The target is a STAS/SEC14 domain-containing protein from Sphingomonas.

Target sequence: MYTVVPDPIHPLVRIHLSGFFDSAEVAVFWREEQDVARDAFARHGLYDLLIETPGGGPQGQEVLDAFRRIVTESPVKARRIAIVSGSTLLRMQIRRVFVSDTFQVFATTAEAEAWLTSLVADAAATVA

Starting minibinder: SNPGRRTLMVVIEKVEELPDGSYLETAYRLYLMKDGTERKFLQEAVIRKTKNGFDWFLLSEKEV

Predicted complex (target, then binder):
Amino acid sequence: MYTVVPDPIHPLVRIHLSGFFDSAEVAVFWREEQDVARDAFARHGLYDLLIETPGGGPQGQEVLDAFRRIVTESPVKARRIAIVSGSTLLRMQIRRVFVSDTFQVFATTAEAEAWLTSLVADAAATVA
Amino acid sequence: SNPGRRTLMVVIEKVEELPDGSYLETAYRLYLMKDGTERKFLQEAVIRKTKNGFDWFLLSEKEV
Repeated sequence: MYTVVPDPIHPLVRIHLSGFFDSAEVAVFWREEQDVARDAFARHGLYDLLIETPGGGPQGQEVLDAFRRIVTESPVKARRIAIVSGSTLLRMQIRRVFVSDTFQVFATTAEAEAWLTSLVADAAATVA
Repeated sequence: SNPGRRTLMVVIEKVEELPDGSYLETAYRLYLMKDGTERKFLQEAVIRKTKNGFDWFLLSEKEV
């Protein structure tokens, strides 16, 4: 089971994932994220992606390869992608698969949101 | 993709791969309707991967 929620105000799409995935679930997730992302991009000109996996652990290579294809092949791309996992092993897996300055993994949602918010709101406030 | 309503949230409950390689999705979807109200539906849809994305075909929906 997973949810895809565009933020009603900010250029942010929030995704909550639970459990282990198979390739069919990844494909459907990809379609749903792209549908919501297209609208977010049309409304804001950009969007960030926050993916929360509170119960997630290490994933099989097939699933990681499918996620890598989503990041590299999606027509609508997030400006920044933050992934939250309490699993040190999953965070290490993700870092090995995704090599990008616009992609970060965090142990907590608070850390992820701080990173995303600082690039959108706090940077502008600091300059002013 | 319905121009009369906008997705506010989708909760994917179940995914089944069909023999032809498409996917049967069971999901709850919350919409902002054209009249400004929010309405929630339980939907069944077929998703097919295409060269440039996906086709999404609504089979049934029931307001919940």

All structures here are computer models, and every effect on binding is predicted from them rather than measured.

## Step 1

The Glu25→Asp/Trp56→Phe form of the binder is predicted to grip the target less tightly than the starting design, which remains the working design. Asp25, like the glutamate before it, touches target Val28 and sits near the like-charged target Glu32. Phe56 takes over the tryptophan's contact with target Arg31. Both side chains shrink but keep their partners, so the contacts don't single out a cause.

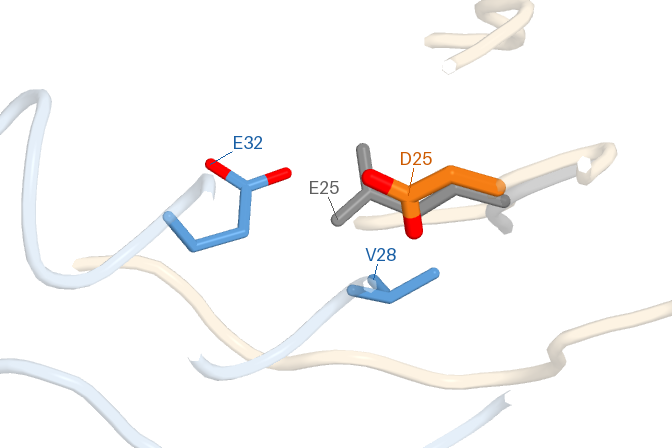
Glu25→Asp near target Val28 and Glu32, with the old side chain gray, the new one orange and target residues blue. Dashes in these pictures mark polar contacts in a single prediction; the text goes by what most predictions agree on, which may be fewer bonds.

## Step 2

The Tyr23→Phe/Ile47→Leu variant is expected to bind less tightly than the working design and is dropped. Leu47 still rests against target Val28 and Arg31, while Phe23 keeps target Ala24 and Val28 but loses Ala27. Binder Arg6 and Phe54 also lose touch with target Asp39 and Arg31, respectively, suggesting a looser fit from either mutation.

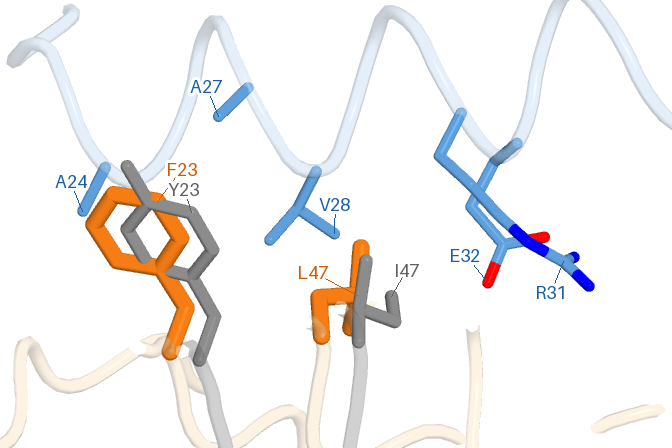
Tyr23→Phe/Ile47→Leu with target Ala24, Ala27, Val28, Arg31 and Glu32.

## Step 3

Tyr23→Phe/Glu25→Asp, placed in the working design, shifts predicted binding sharply for the worse. Both residues keep their target neighbors, including Ala27 this time, and binder Phe54 even gains a backbone hydrogen bond to target Arg31. The contacts don't explain the loss, and the pair is discarded.

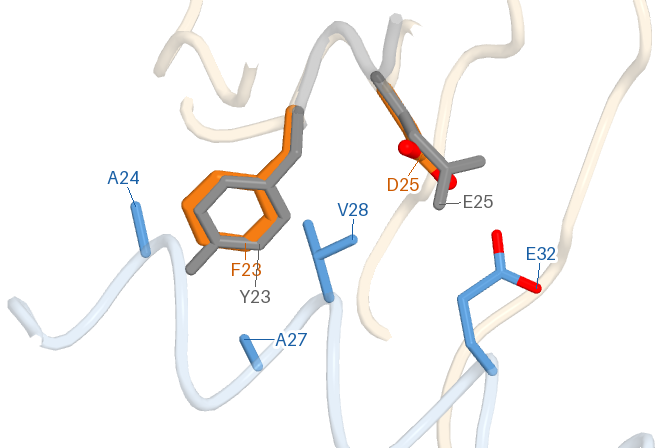
Tyr23→Phe/Glu25→Asp with target Ala24, Ala27, Val28 and Glu32.

## Step 4

The binder carrying Val11→Ser/Asn52→Ile roughly matches the working design in modelled binding and is not adopted. Val11, on the binder's first strand, lies against target Met1 and Thr3, whereas serine only brushes the target's first three residues. In a binder loop, Ile52 gives up the asparagine's faint contact with target Pro75.

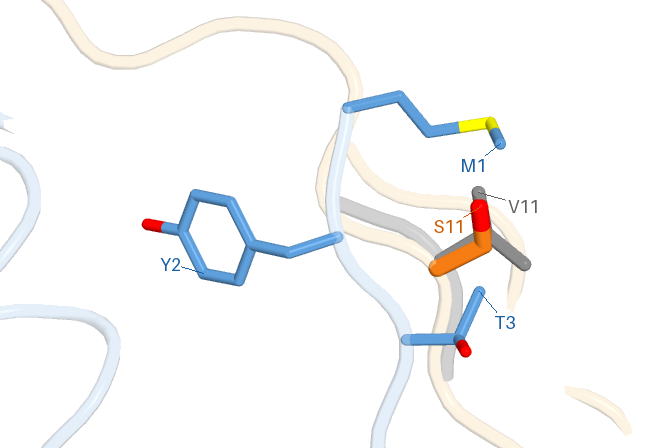
Val11→Ser beside target Met1, Tyr2 and Thr3.

## Step 5

The complex with Val11→Ala/Val15→Ile is computed to be weaker, so the working design stays. Ala11 loses target Met1 and only grazes Tyr2 and Thr3, while Ile15 keeps the valine's contacts with target Ala24, Glu25 and Val28. Lost packing is a possible cause, but serine gave up similar contacts without evident cost, so the bulkier Ile15 may contribute.

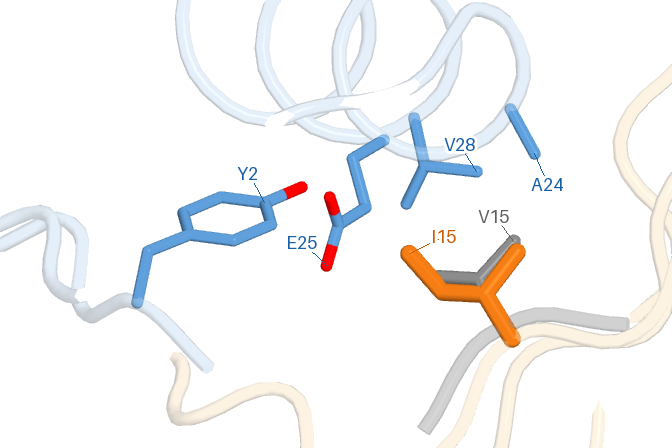
Val15→Ile with target Tyr2, Ala24, Glu25 and Val28.

## Step 6

The Arg29→Lys form is predicted to grip more tightly and becomes the working design. On the binder's second strand, Arg29 forms a salt bridge with target Glu32 but also approaches the positive target Arg31. Lysine keeps the bridge without that close approach, plausibly because its charged group is smaller. Binder Ile12 also gains contact with target Phe29, and binder Phe54 and Trp56 add hydrogen bonds to target Arg31 and Glu32, respectively.

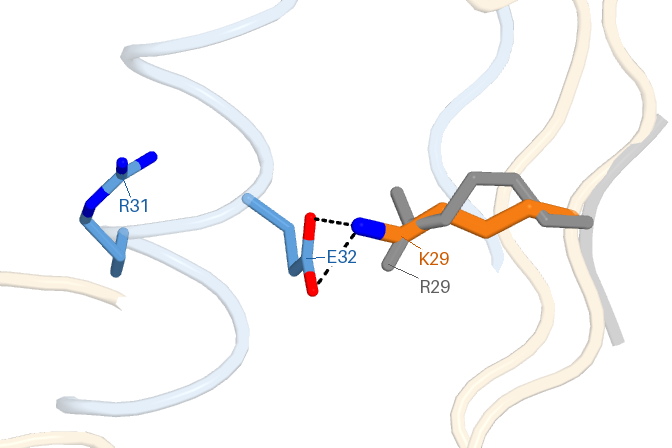
Arg29→Lys beside target Arg31 and Glu32.

## Step 7

The Arg6→Leu/Met9→Gly variant is expected to bind far less tightly and is set aside. Leu6 still touches target Asp39 and Arg43, without the like charge beside the latter, but Gly9 loses the methionine's contact with target Val5. The binder shifts, breaking the backbone hydrogen bond between its Val10 and target Val4. Glycine favors strands poorly and may loosen this pairing, though neither mutation is tested alone.

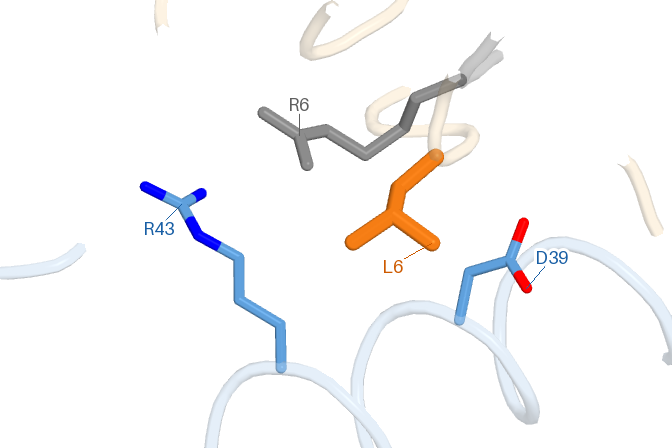
Arg6→Leu beside target Asp39 and Arg43.

## Step 8

Val11→Thr/Lys49→Arg shifts modelled binding favorably, and both mutations join the working design. Threonine, branched like valine, preserves the contacts with target Met1 and Thr3. On the third strand, Lys49 has no lasting target contact, whereas arginine reaches target Trp30 and forms a salt bridge with Glu73, despite nearby Arg69. That new anchor is the likelier source of the gain. It comes even though binder Lys29 now nears target Arg31 and the hydrogen bonds from step 6 disappear.

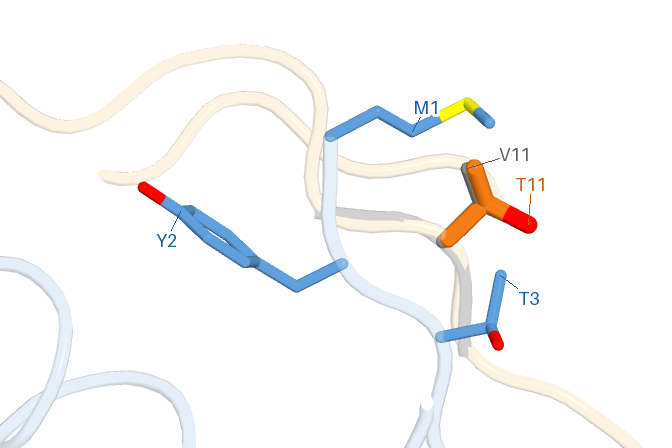
Val11→Thr beside target Met1, Tyr2 and Thr3.

## Step 9

The binder carrying Val15→Asn/Phe54→Asp falls far below the working design in predicted binding and is dropped. Asn15 loses target Ala24. Phe54, on the fourth strand, lies against target Trp30 and Arg31, but aspartate only skims Ala27 and Arg31. Both mutations put polar groups where nonpolar ones packed, which probably accounts for the loss.

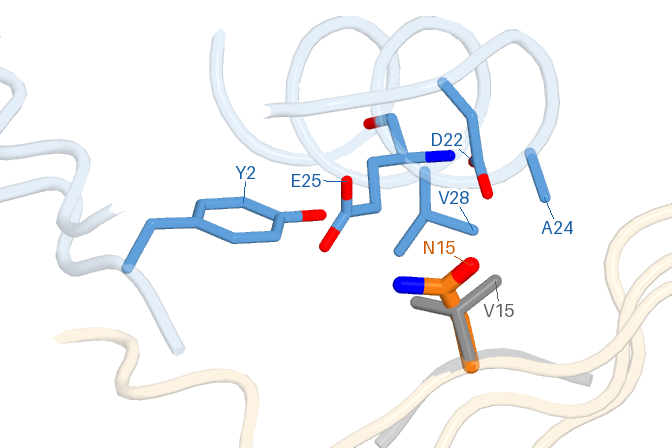
Val15→Asn with target Tyr2, Asp22, Ala24, Glu25 and Val28.

## Step 10

The complex with Glu16→Thr/Trp56→Phe is computed to be tighter, making this the working design. Neither residue at binder position 16 touches the target consistently, and Phe56 rests on target Arg31 as tryptophan did. The contacts don't explain the gain. Removing a negative charge or fitting a smaller ring might help, but the two can't be separated.

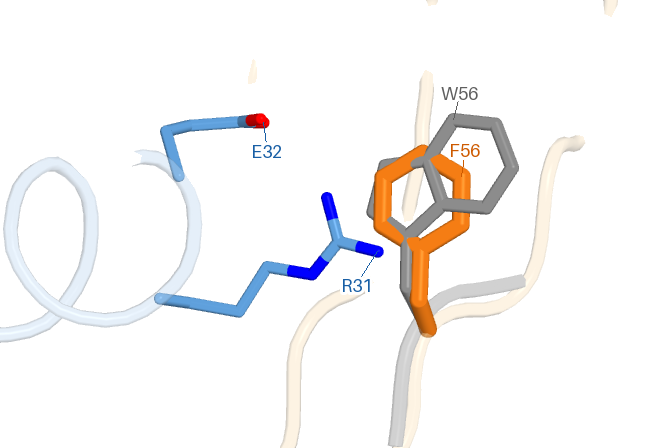
Trp56→Phe beside target Arg31 and Glu32.

## Step 11

The Ile47→Thr/Phe56→Leu form is predicted to grip far less tightly and is not kept. Thr47 gains a hydrogen bond to target Arg31 but loses the isoleucine's contact with Val28. Leu56 still touches target Arg31, though without a flat ring to lay against it. One hydrogen bond apparently can't repay these combined losses.

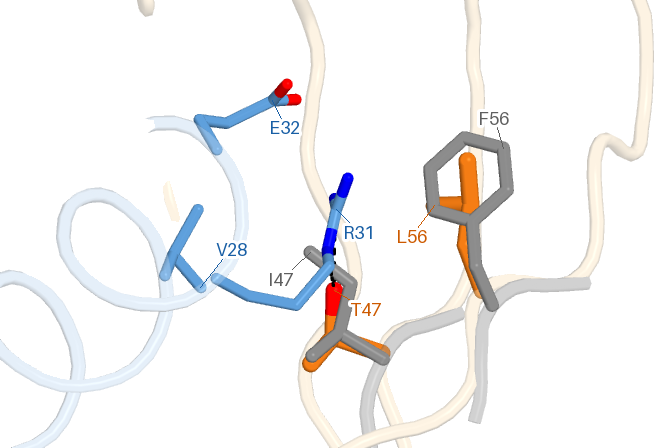
Ile47→Thr/Phe56→Leu with target Val28, Arg31 and Glu32.

## Step 12

The Met9→Thr variant is expected to bind about as tightly as the working design, which is retained. Methionine leans on target Val5, while threonine barely reaches Val4 and Val5. That packing therefore seems dispensable, at least when the replacement suits a strand.

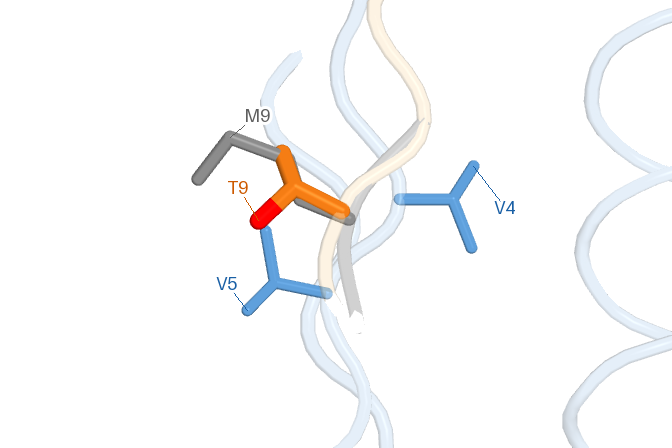
Met9→Thr beside target Val4 and Val5.

## Step 13

Ile12→Tyr shifts modelled binding strongly downward and is discarded. Ile12 nestles among target Tyr2, Val28, Phe29 and Glu32, where the target's strand meets its helix. Tyrosine keeps the backbone hydrogen bond to Tyr2, touches Met1 and hydrogen-bonds to target Glu25, but loses Val28, Phe29 and Glu32. The ring is probably too large for this pocket.

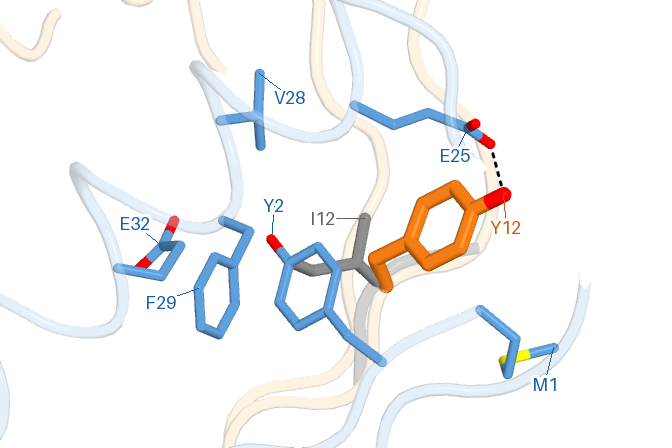
Ile12→Tyr with target Met1, Tyr2, Glu25, Val28, Phe29 and Glu32.

## Step 14

The binder carrying Tyr23→His/Phe54→Met greatly underperforms the working design in predicted binding and is dropped. His23 loses target Ala27. Met54 keeps target Trp30 and Arg31 and adds a backbone hydrogen bond to the latter, but binder Arg49 leaves Trp30 and binder Thr7 leaves target Val36. The original, larger rings may support the surrounding fit better.

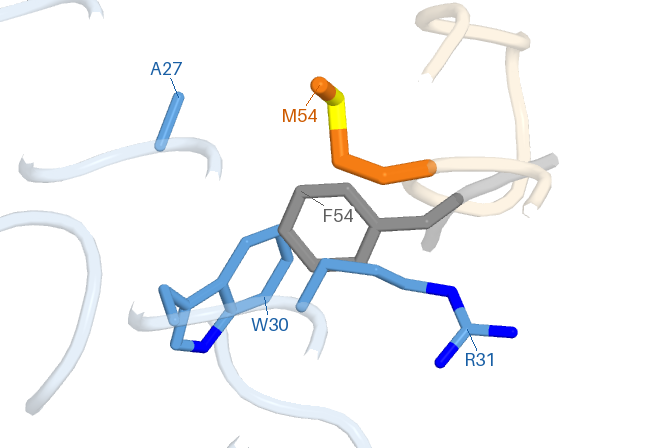
Phe54→Met with target Ala27, Trp30 and Arg31.

## Step 15

The complex with Leu8→Tyr is computed to be much weaker, so leucine stays. Leu8 only grazes target Val5 and Pro6, and tyrosine merely adds a faint contact with Pro8. Elsewhere, the salt bridge from binder Arg49 to target Glu73 disappears. That may contribute, but the local contacts don't account for so large a drop.

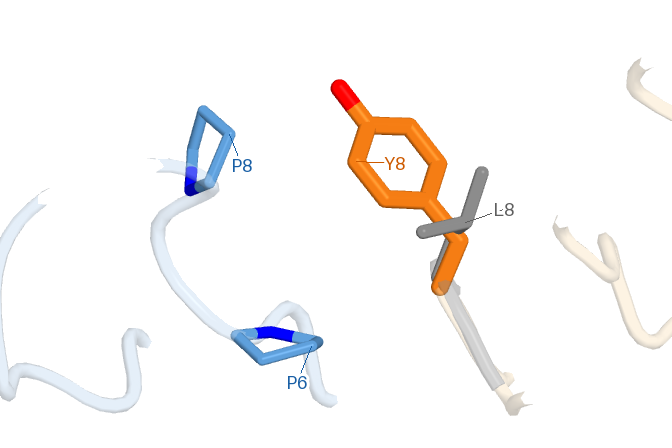
Leu8→Tyr near target Pro6 and Pro8.

## Step 16

The Phe54→Asp form is predicted to grip far less tightly and is not adopted. Aspartate touches target Arg31 but loses Trp30, and binder Arg49 loses both target Trp30 and its bridge to Glu73. This half of step 9 is thus costly by itself. Even beside an arginine, a negative charge seems a poor substitute for a ring that may also position Arg49.

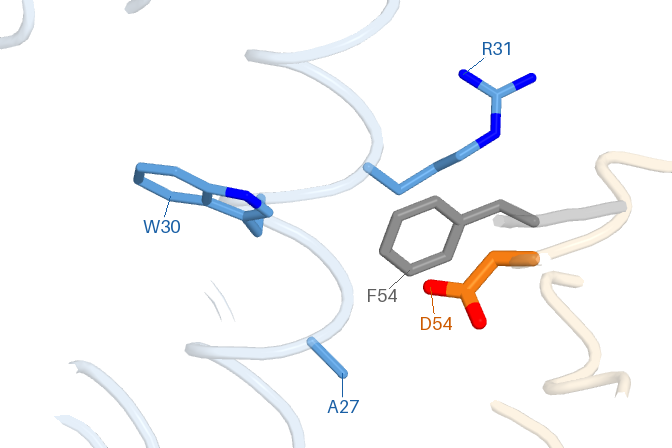
Phe54→Asp with target Ala27, Trp30 and Arg31.

## Step 17

The Val15→Leu/Phe56→Leu variant is expected to bind far less tightly and is set aside. Leu15 loses target Ala24, while Leu56 stays on target Arg31. Binder Tyr23 and Ile47 also lose target Ala27 and Arg31, respectively. Leucine at 56 again accompanies a large drop, hinting that the ring matters, though Leu15 may also fit poorly.

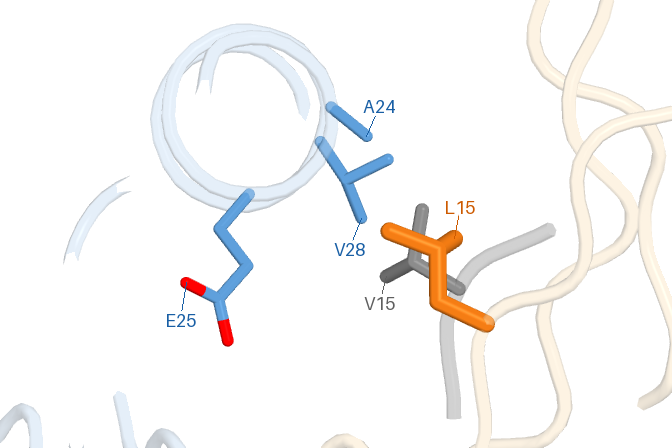
Val15→Leu with target Ala24, Glu25 and Val28.

## Step 18

Glu25→Asp on its own shifts modelled binding sharply for the worse, so glutamate stays. In the working design, binder Glu25 packs against target Val28 and Glu32. The shorter aspartate loses the packing against Glu32 yet remains near its negative charge. Side-chain length seems to matter, which could also explain steps 1 and 3.

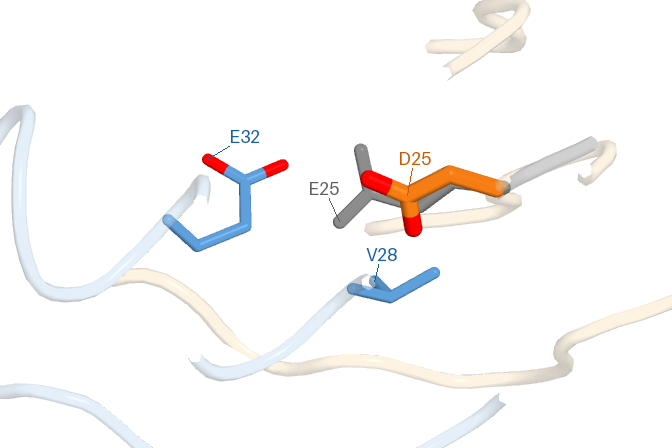
Glu25→Asp beside target Val28 and Glu32.

## The final design

The best design is the one from step 10, carrying Val11→Thr/Glu16→Thr/Arg29→Lys/Lys49→Arg/Trp56→Phe. It is predicted to bind far better than the start, with a confidently modelled interface.

Final sequence: SNPGRRTLMVTIEKVTELPDGSYLETAYKLYLMKDGTERKFLQEAVIRRTKNGFDFFLLSEKEV

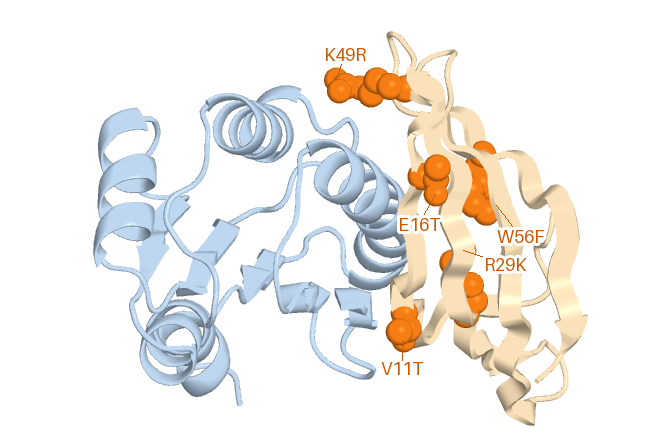
The final complex, with the target pale blue, the binder pale orange and the side chains that differ from the start as orange spheres.

The predictions favor a binder that pairs with the target's first strand and covers the neighboring helix. Backbone hydrogen bonds from binder Val10 and Ile12 to target Val4 and Tyr2 make the pairing, and Ile12 supplies a compact, branched side chain for the pocket by target Val28 and Phe29. Binder positions 9 and 11 both accept threonine.

Along the helix, the models prefer binder Val15, Tyr23 and Ile47 around target Val28, although replacements there were only tested in pairs. They also favor phenylalanines at 54 and 56 against target Arg31, with Phe54 also covering Trp30. For charged positions, they favor lysine at 29 facing target Glu32, arginine at 49 reaching target Glu73, and the full length of glutamate at 25.

The clearest things to avoid are tyrosine at binder position 8 or 12 and aspartate at 25 or 54, each predicted to be very costly alone. Glycine at 9 and leucine at 56 are suspect on paired evidence. In these models, a new hydrogen bond does not make up for lost nonpolar packing.